Designing a minibinder for a putative T7SS-secreted protein from Streptomyces

The binder covers a mostly helical face of this putative T7SS-secreted protein, where aliphatic and aromatic side chains lie beside charged ones. The binder itself has 68 residues, in two helices joined by a loop.

Target sequence: MAELGETSDPRALVPGNPDSLTTTAQSLLAYGDVLVEAGEGLAKIDTVDGWRGPAGDAFRDRFHGQPARWTEAGNEFHAAANALYDYLHTLRAAQQRAAEAISRYARGEAATANAKNAHDRQVTEARGKGDNTEIPFDSEGRALKRLCG

Starting binder, the first lead: MSEEIKEILKELEENLKSLKKAIASLADTVENGEMDEESLKKLKAIIDFLDTLHDDMMSDRKEVKKEV

In silico complex, binder last:
């Protein structure tokens, strides 16, 4: 994991891919709907009259509860999607805070650099204006700007 | 046994195979995800429940297929 000041990418400070998690959560919701529809299709087993006798009776006895099981499976995929949504919202918020920290750090570094450059220019100009007996030596063309503060 | 029952059993088998793949895909997401401990605990509990549900439904299908 990177440290603040070592990167401009919030995901280096707070790893994770919310867009991928969003896609996964959406797929889980859609699949949960498919499972519910499968359960609704199974509820029509009682309309199959061509299978009579002990084997048909055993089939119906075993499968009469299947629609509810498929609905429950669908609900659990929805629960998984909701858990992913809760986590990805936390992850997005953390990455946004990392982006804000990176931005605050970059502004502080720029302000420090500008203050140093302005100070260096003021020192150079003061030496050039200070005294004719101390003939100013030219800097190597450094154009620096000092920031106040 | 009617062709309609054979088709229903075939569809059930295909749907159970799809469910098993979806559970495995969810498990892979949990294992490869950098999620917090609370989220991992919730998702692992859901995966365990889905595995149990799938196994029960598959067992019921196997028992009925023996009668056919």
């Amino acid at each position: 994991m990177a440290e603040l000041g070592e990167t401009s990418d919030p995901r280096a400070l707070v790893p994770g891919n919310p867009d991928s998690l969003t896609t996964t959560a959406q797929s889980l919701l859609a699949y949960g709907d498919v499972l519910v529809e499968a359960g609704e299709g199974l509820a029509k087993i009682d309309t199959v009259d061509g299978w009579r006798g002990p084997a048909g009776d055993a089939f119906r006895d075993r499968f009469h509860g299947q629609p509810a099981r498929w609905t429950e499976a669908g609900n659990e995929f929805h629960a998984a999607a909701n858990a992913l949504y809760d986590y990805l919202h936390t992850l997005r918020a953390a990455q946004q805070r990392a982006a804000e920290a990176i931005s605050r750090y970059a502004r502080g570094e720029a302000a420090t650099a500008n203050a140093k450059n302005a100070h260096d220019r003021q020192v150079t100009e003061a030496r050039g204006k200070g005294d004719n007996t101390e003939i100013p030596f030219d800097s190597e063309g450094r154009a620096l700007k000092r920031l106040c503060g | 046994m009617s062709e309609e029952i054979k088709e229903i059993l075939k569809e059930l088998e295909e749907n159970l195979k799809s469910l098993k793949k979806a559970i495995a895909s969810l498990a892979d997401t949990v294992e490869n995800g950098e999620m917090d401990e609370e989220s991992l605990k919730k998702l692992k509990a859901i995966i365990d429940f889905l595995d149990t549900l799938h196994d029960d439904m598959m067992s019921d299908r196997k028992e009925v297929k023996k009668e056919v």

All structures and binding changes here are a computer model's predictions, not measurements. Mutations are always in the binder, and each mutant is compared with the current lead.

1. What does E4S/I23L/F49T/E67K do? In the first helix, Glu4 touches target Val48 and Ile23 grazes Phe77; in the second, Phe49 lies against target Glu72 and Glu76, and Glu67 brushes Ala55 and Ala58. Prediction: The combination weakens binding. The model cannot place the mutant reliably, and no single mutation can be blamed.

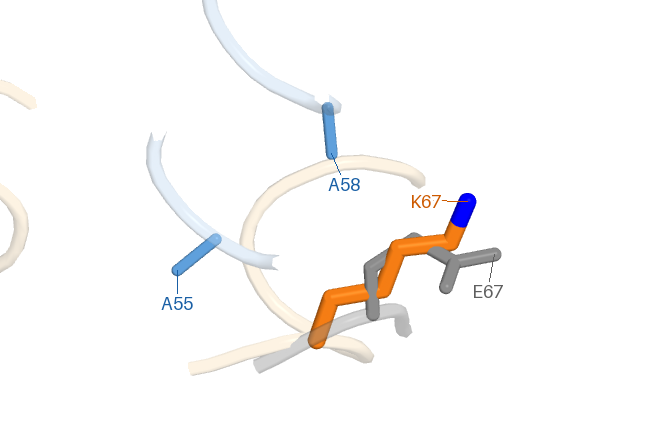
E67K near target Ala55 and Ala58, with the old side chain gray, the new one orange and target residues blue. Only one of the repeated predictions is pictured each time, with dashes for its possible hydrogen bonds; the description keeps to bonds found in a majority of the models.

2. Leu53, in the second helix, rests on target Arg69 and Ala73. How does L53F fare? Prediction: Binding weakens, and the pose is uncertain. The larger ring may fit poorly in this lead's particular surroundings.

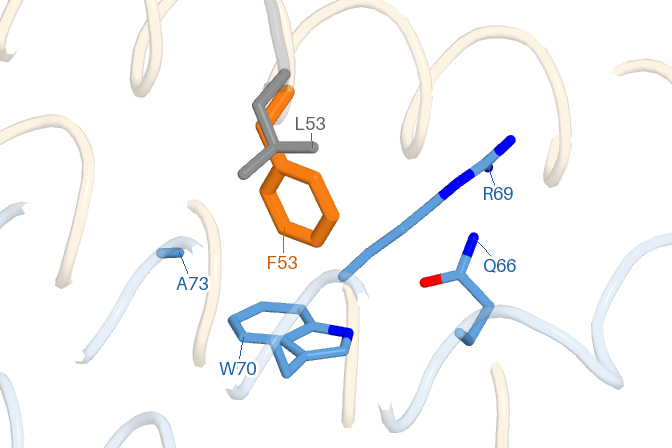
L53F overlaid on the earlier pose, with target Gln66, Arg69, Trp70 and Ala73.

3. What about F49I, replacing the ring that covers target Glu72 and Glu76? Prediction: This mutant is expected to bind more weakly and has no dependable pose. Isoleucine, like the earlier threonine, is smaller and β-branched, so it may cover the glutamates' carbon stems less well.

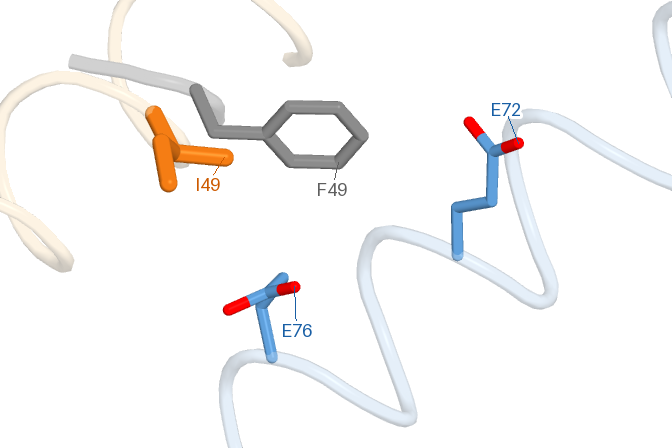
F49I beside target Glu72 and Glu76.

4. Ser39, early in the second helix, touches target Tyr87. Does S39T matter? Prediction: It strengthens binding, and the mutant becomes the current lead. Thr39 still meets Tyr87, perhaps fitting the ring better with its added methyl group, although binder Leu43 loses target Ala83.

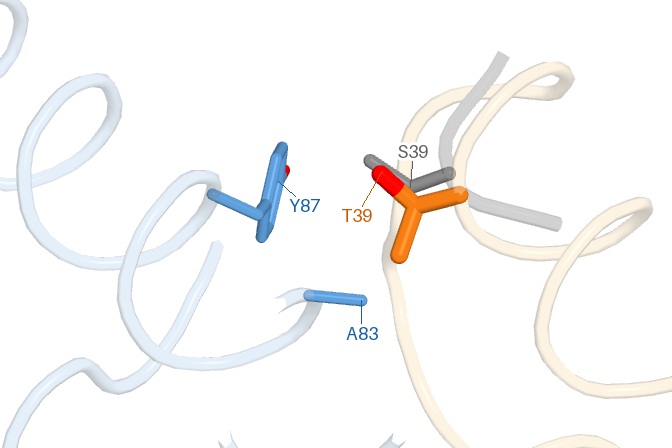
S39T with target Ala83 and Tyr87.

5. What follows from M57T, where the second helix meets target Arg69 and Trp70? Prediction: Binding is about the same, so the lead stays. Thr57 keeps only Trp70, and the pose shifts. Binder Leu12 and Leu16 leave Trp70 while Glu4, Ile8 and Glu11 reach target Gly50, Trp51 and Gly41, respectively, possibly compensating.

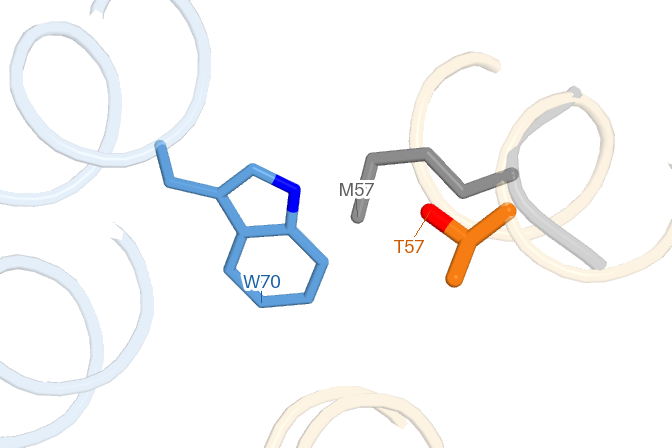
M57T near target Trp70, with the old binder overlaid on the new pose.

6. Ala22, in the first helix, sits against target Tyr31 and Phe77. What is the effect of A22W? Prediction: Binding weakens sharply, and no credible pose emerges. A bulky indole probably has no room where the helix approaches the target so closely.

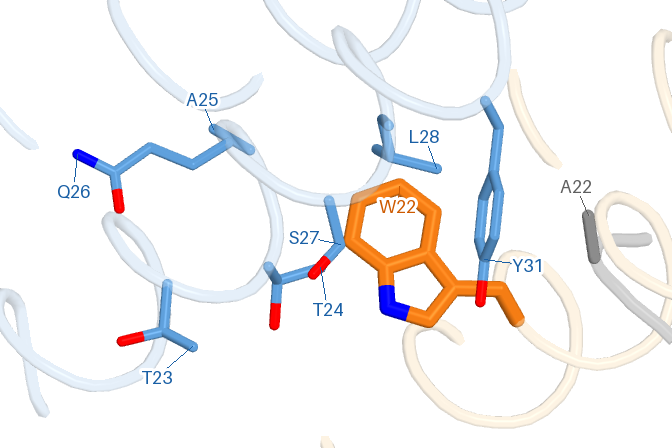
A22W overlaid on the earlier pose, with target Thr24, Ser27, Leu28 and Tyr31.

7. In the binder's loop, Met35 contacts target Leu84 and Tyr87. How does M35I compare? Prediction: The model expects weaker binding and leaves the placement unresolved. Isoleucine is also hydrophobic, but may lack the reach and flexibility of methionine.

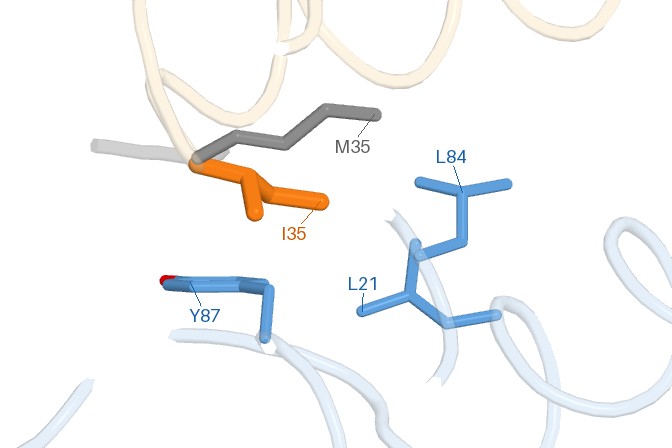
M35I overlaid on the earlier pose, with target Leu21, Leu84 and Tyr87.

8. Leu12, in the first helix, lies against target Phe63 and Trp70. What does L12Y change? Prediction: Binding strengthens greatly, and this mutant takes the lead. Tyr12 keeps both aromatic partners, adds Leu42 and Gln66, and hydrogen-bonds to Gln66. Binder Ile8 also gains Leu42, though Leu19 loses Trp70 and Val64 loses Arg62. The ring likely fills the hydrophobic space more fully while its hydroxyl finds a polar partner.

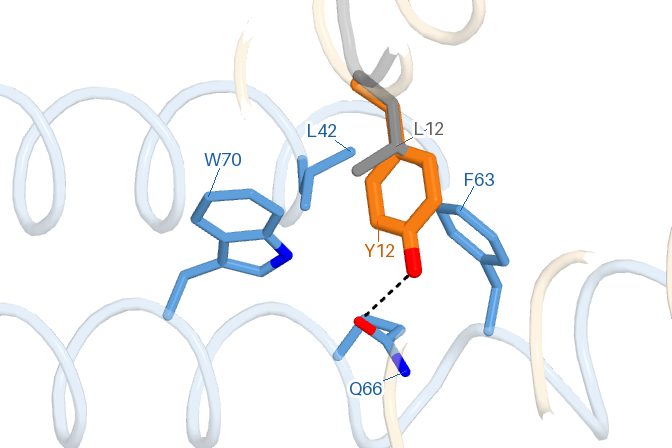
L12Y among target Leu42, Phe63, Gln66 and Trp70.

9. How does I8T/A22G/S25L/L53F turn out? Binder Ile8 touches target Leu42 and Ile45, Ala22 touches Tyr31 and Phe77, Ser25 has no steady partner, and Leu53 now meets Glu72 and Ala73. Prediction: Together they strengthen binding and are all carried forward. Thr8 contacts target Ile45, Trp51 and Phe59; Leu25 spreads over Thr24, Ser27, Leu28 and Tyr31; and Phe53 meets Arg69, Trp70 and Ala73. Gly22 makes little contact, and binder Ser18 loses its hydrogen bonds to Tyr31. Broader packing may explain the gain, but no mutation can take the credit. L53F alone weakened predicted binding in an earlier lead, so context may matter.

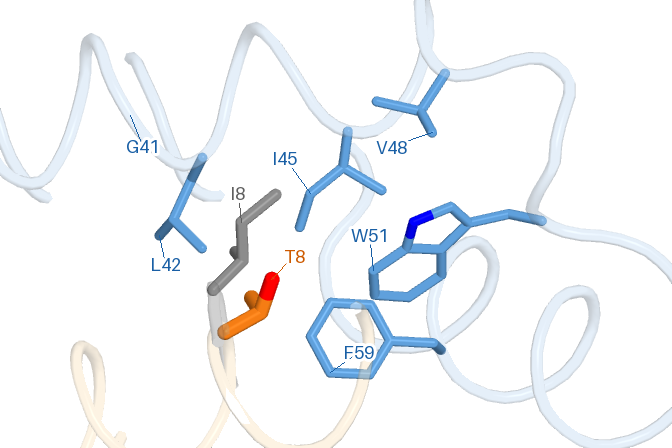
I8T with target Leu42, Ile45, Trp51 and Phe59.

10. What happens with M1Y/T29Q/M35I/D36S? Terminal Met1 grazes target Trp51, first-helix Thr29 touches Thr24 and Leu84, and the loop's Met35 and Asp36 meet Tyr87, with Met35 also on Leu84. Prediction: Binding is much weaker, with no trustworthy pose. M35I may contribute, given its earlier result, but the mutations cannot be separated.

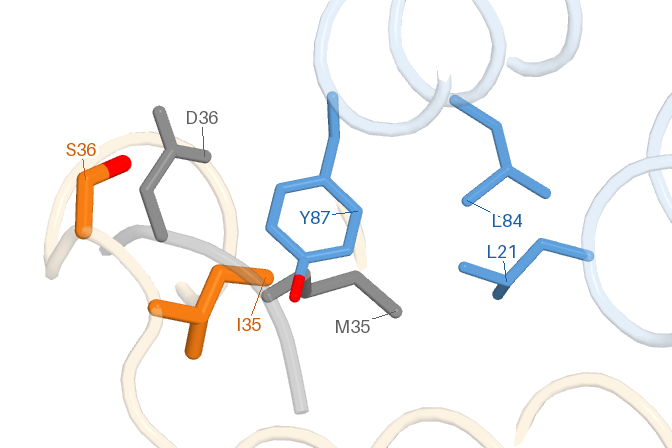
M35I and D36S with target Leu21, Leu84 and Tyr87.

11. Where does L19N/K21R/L50F/E63D leave binding? In the first helix, Leu19 contacts target Leu35 and Phe77, and Lys21 contacts Tyr31; in the second, Leu50 meets Ala73 and Phe77, and Glu63 meets Arg62. Prediction: It is essentially unchanged, and the lead stands. Asn19 loses Phe77, Arg21 keeps Tyr31, Phe50 adds Glu76, and Asp63 forms a salt bridge with Arg62. Gains and losses may cancel.

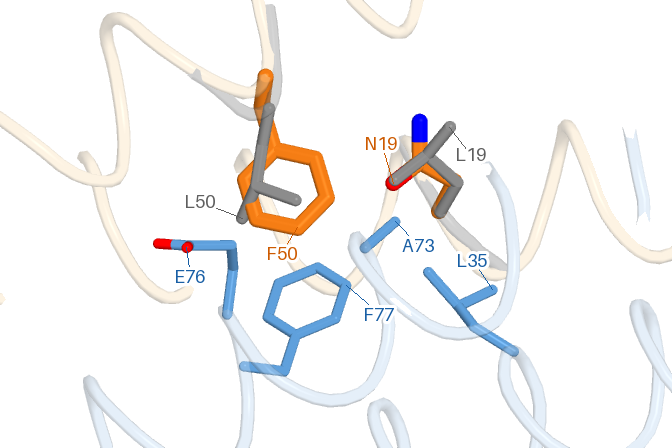
L50F and L19N with target Leu35, Ala73, Glu76 and Phe77.

12. Ile46, in the second helix, covers target Glu76, Ala79 and Ala80. What does I46K bring? Prediction: Binding holds level, and the mutation is not kept. Lys46 retains both alanines and forms a salt bridge with Glu76, which may only repay the cost of removing water from the charges.

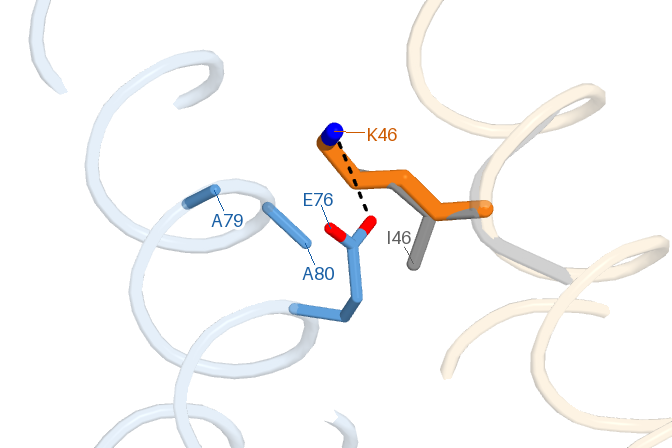
I46K with target Glu76, Ala79 and Ala80.

13. Ser18, in the first helix, now only skims target Tyr31 and Val34. Does S18V make a difference? Prediction: Binding hardly moves, and the lead stays. Val18 rests against both residues, but its lower helix propensity may offset the added contact.

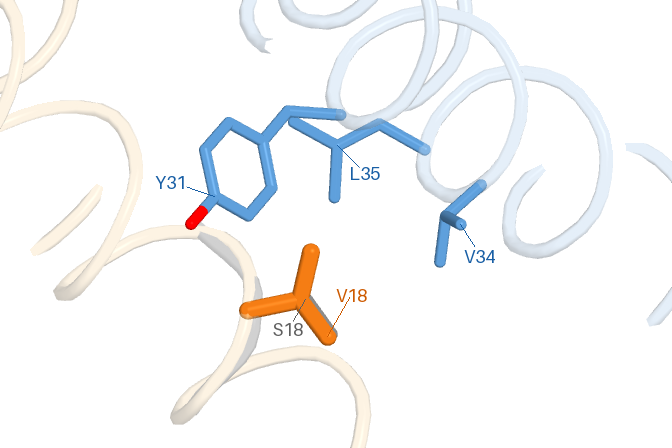
S18V near target Tyr31, Val34 and Leu35.

14. The loop's Glu34 brushes target Gly16 and Tyr87. What comes of E34G? Prediction: Binding is comparable, so Glu34 remains. The Gly34 backbone hydrogen-bonds to Tyr87, but binder Met35 loses Leu84 and Asp36 loses Tyr87, apparently an even trade.

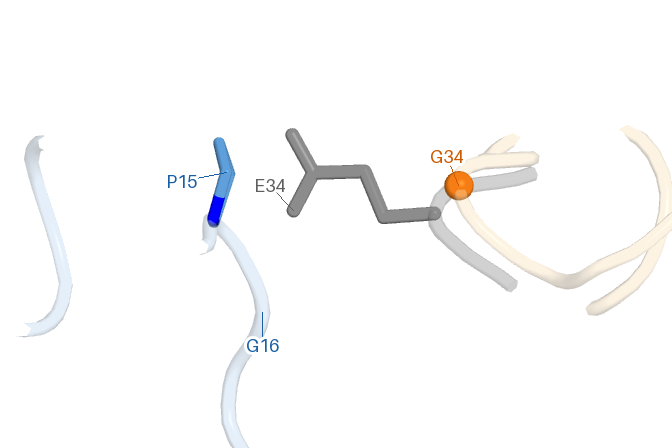
E34G near target Pro15 and Gly16.

15. Arg61, in the second helix, has no lasting target contact. How does R61I perform? Prediction: There is no appreciable change in binding, and the lead is retained. Ile61 reaches target Phe63, while binder Tyr12 trades its Gln66 hydrogen bond for bonds to the target backbone at Ala38 and Leu42. That particular hydrogen bond therefore seems replaceable.

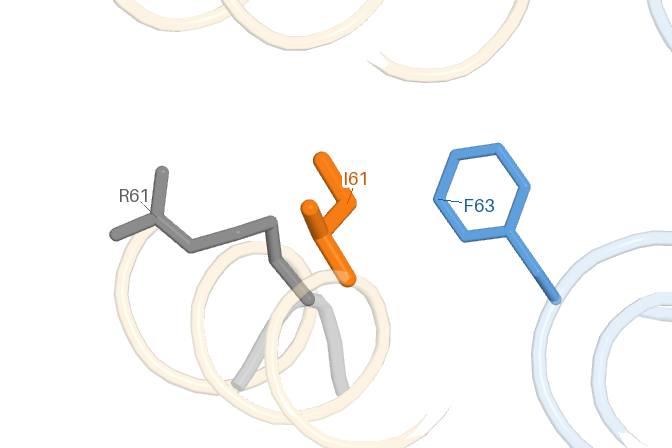
R61I beside target Phe63.

16. What results from G22Y/E34M/K42V/E63H? Binder Gly22 skims target Leu28, Tyr31 and Phe77, Glu34 skims Gly16 and Tyr87, second-helix Lys42 grazes Ala83, and Glu63 rests on Arg62. Prediction: The set weakens binding severely, leaving the pose undetermined. Crowding at position 22 would fit the A22W result, though G22Y is not tested alone.

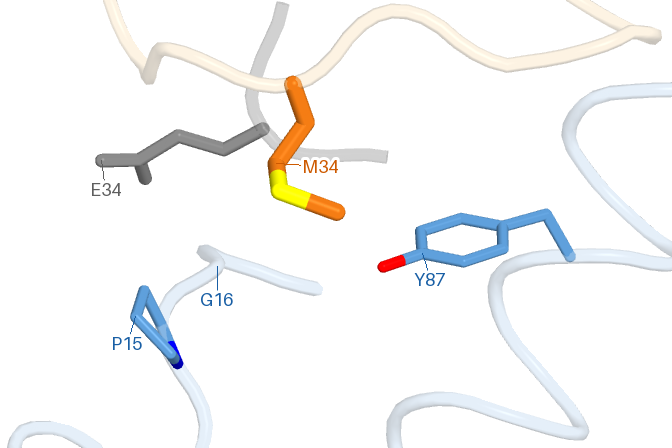
E34M overlaid on the earlier pose, with target Pro15, Gly16 and Tyr87.

17. Glu4, near the start of the first helix, now touches target Trp51. What does E4D do? Prediction: Binding stays much as it is, and the lead is unchanged. The shorter Asp4 scarcely reaches Trp51, suggesting that this peripheral contact contributes little.

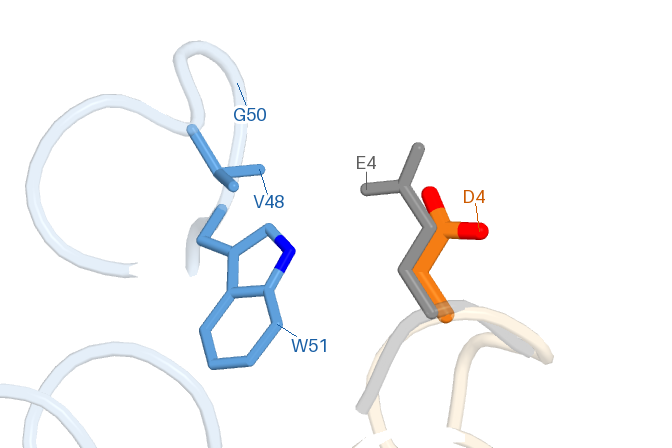
E4D near target Val48, Gly50 and Trp51.

The best design is mutant 9, which carries I8T/L12Y/A22G/S25L/S39T/L53F. It has a confidently modelled interface and is predicted to bind far more strongly than the starting binder.

Final sequence: MSEEIKETLKEYEENLKSLKKGIALLADTVENGEMDEETLKKLKAIIDFLDTFHDDMMSDRKEVKKEV

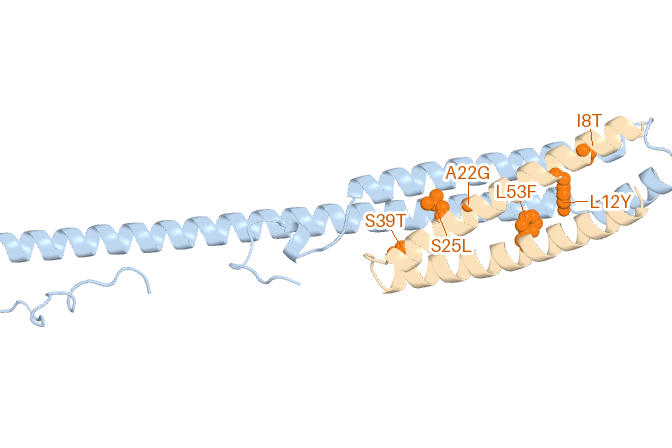
The final complex, with the target pale blue, the binder pale orange and side chains that differ from the start as orange spheres.

For this target, the predictions favor broad hydrophobic packing with polar partners at its edges. The clearest preference is tyrosine at binder position 12, among target Leu42, Phe63, Gln66 and Trp70. Threonine at 39 and flexible methionine at 35 suit target Tyr87, and phenylalanine at 49 suits the stems of Glu72 and Glu76. Binder Thr8, Gly22, Leu25 and Phe53 are supported only as a set.

The predictions favor keeping position 22 small and avoiding large rings there, isoleucine at 35 or 49, and phenylalanine at 53 without its accompanying changes. Extra salt bridges or hydrophobic contacts need not help: those tried at binder positions 18, 46, 61 and 63 come with no clear predicted gain.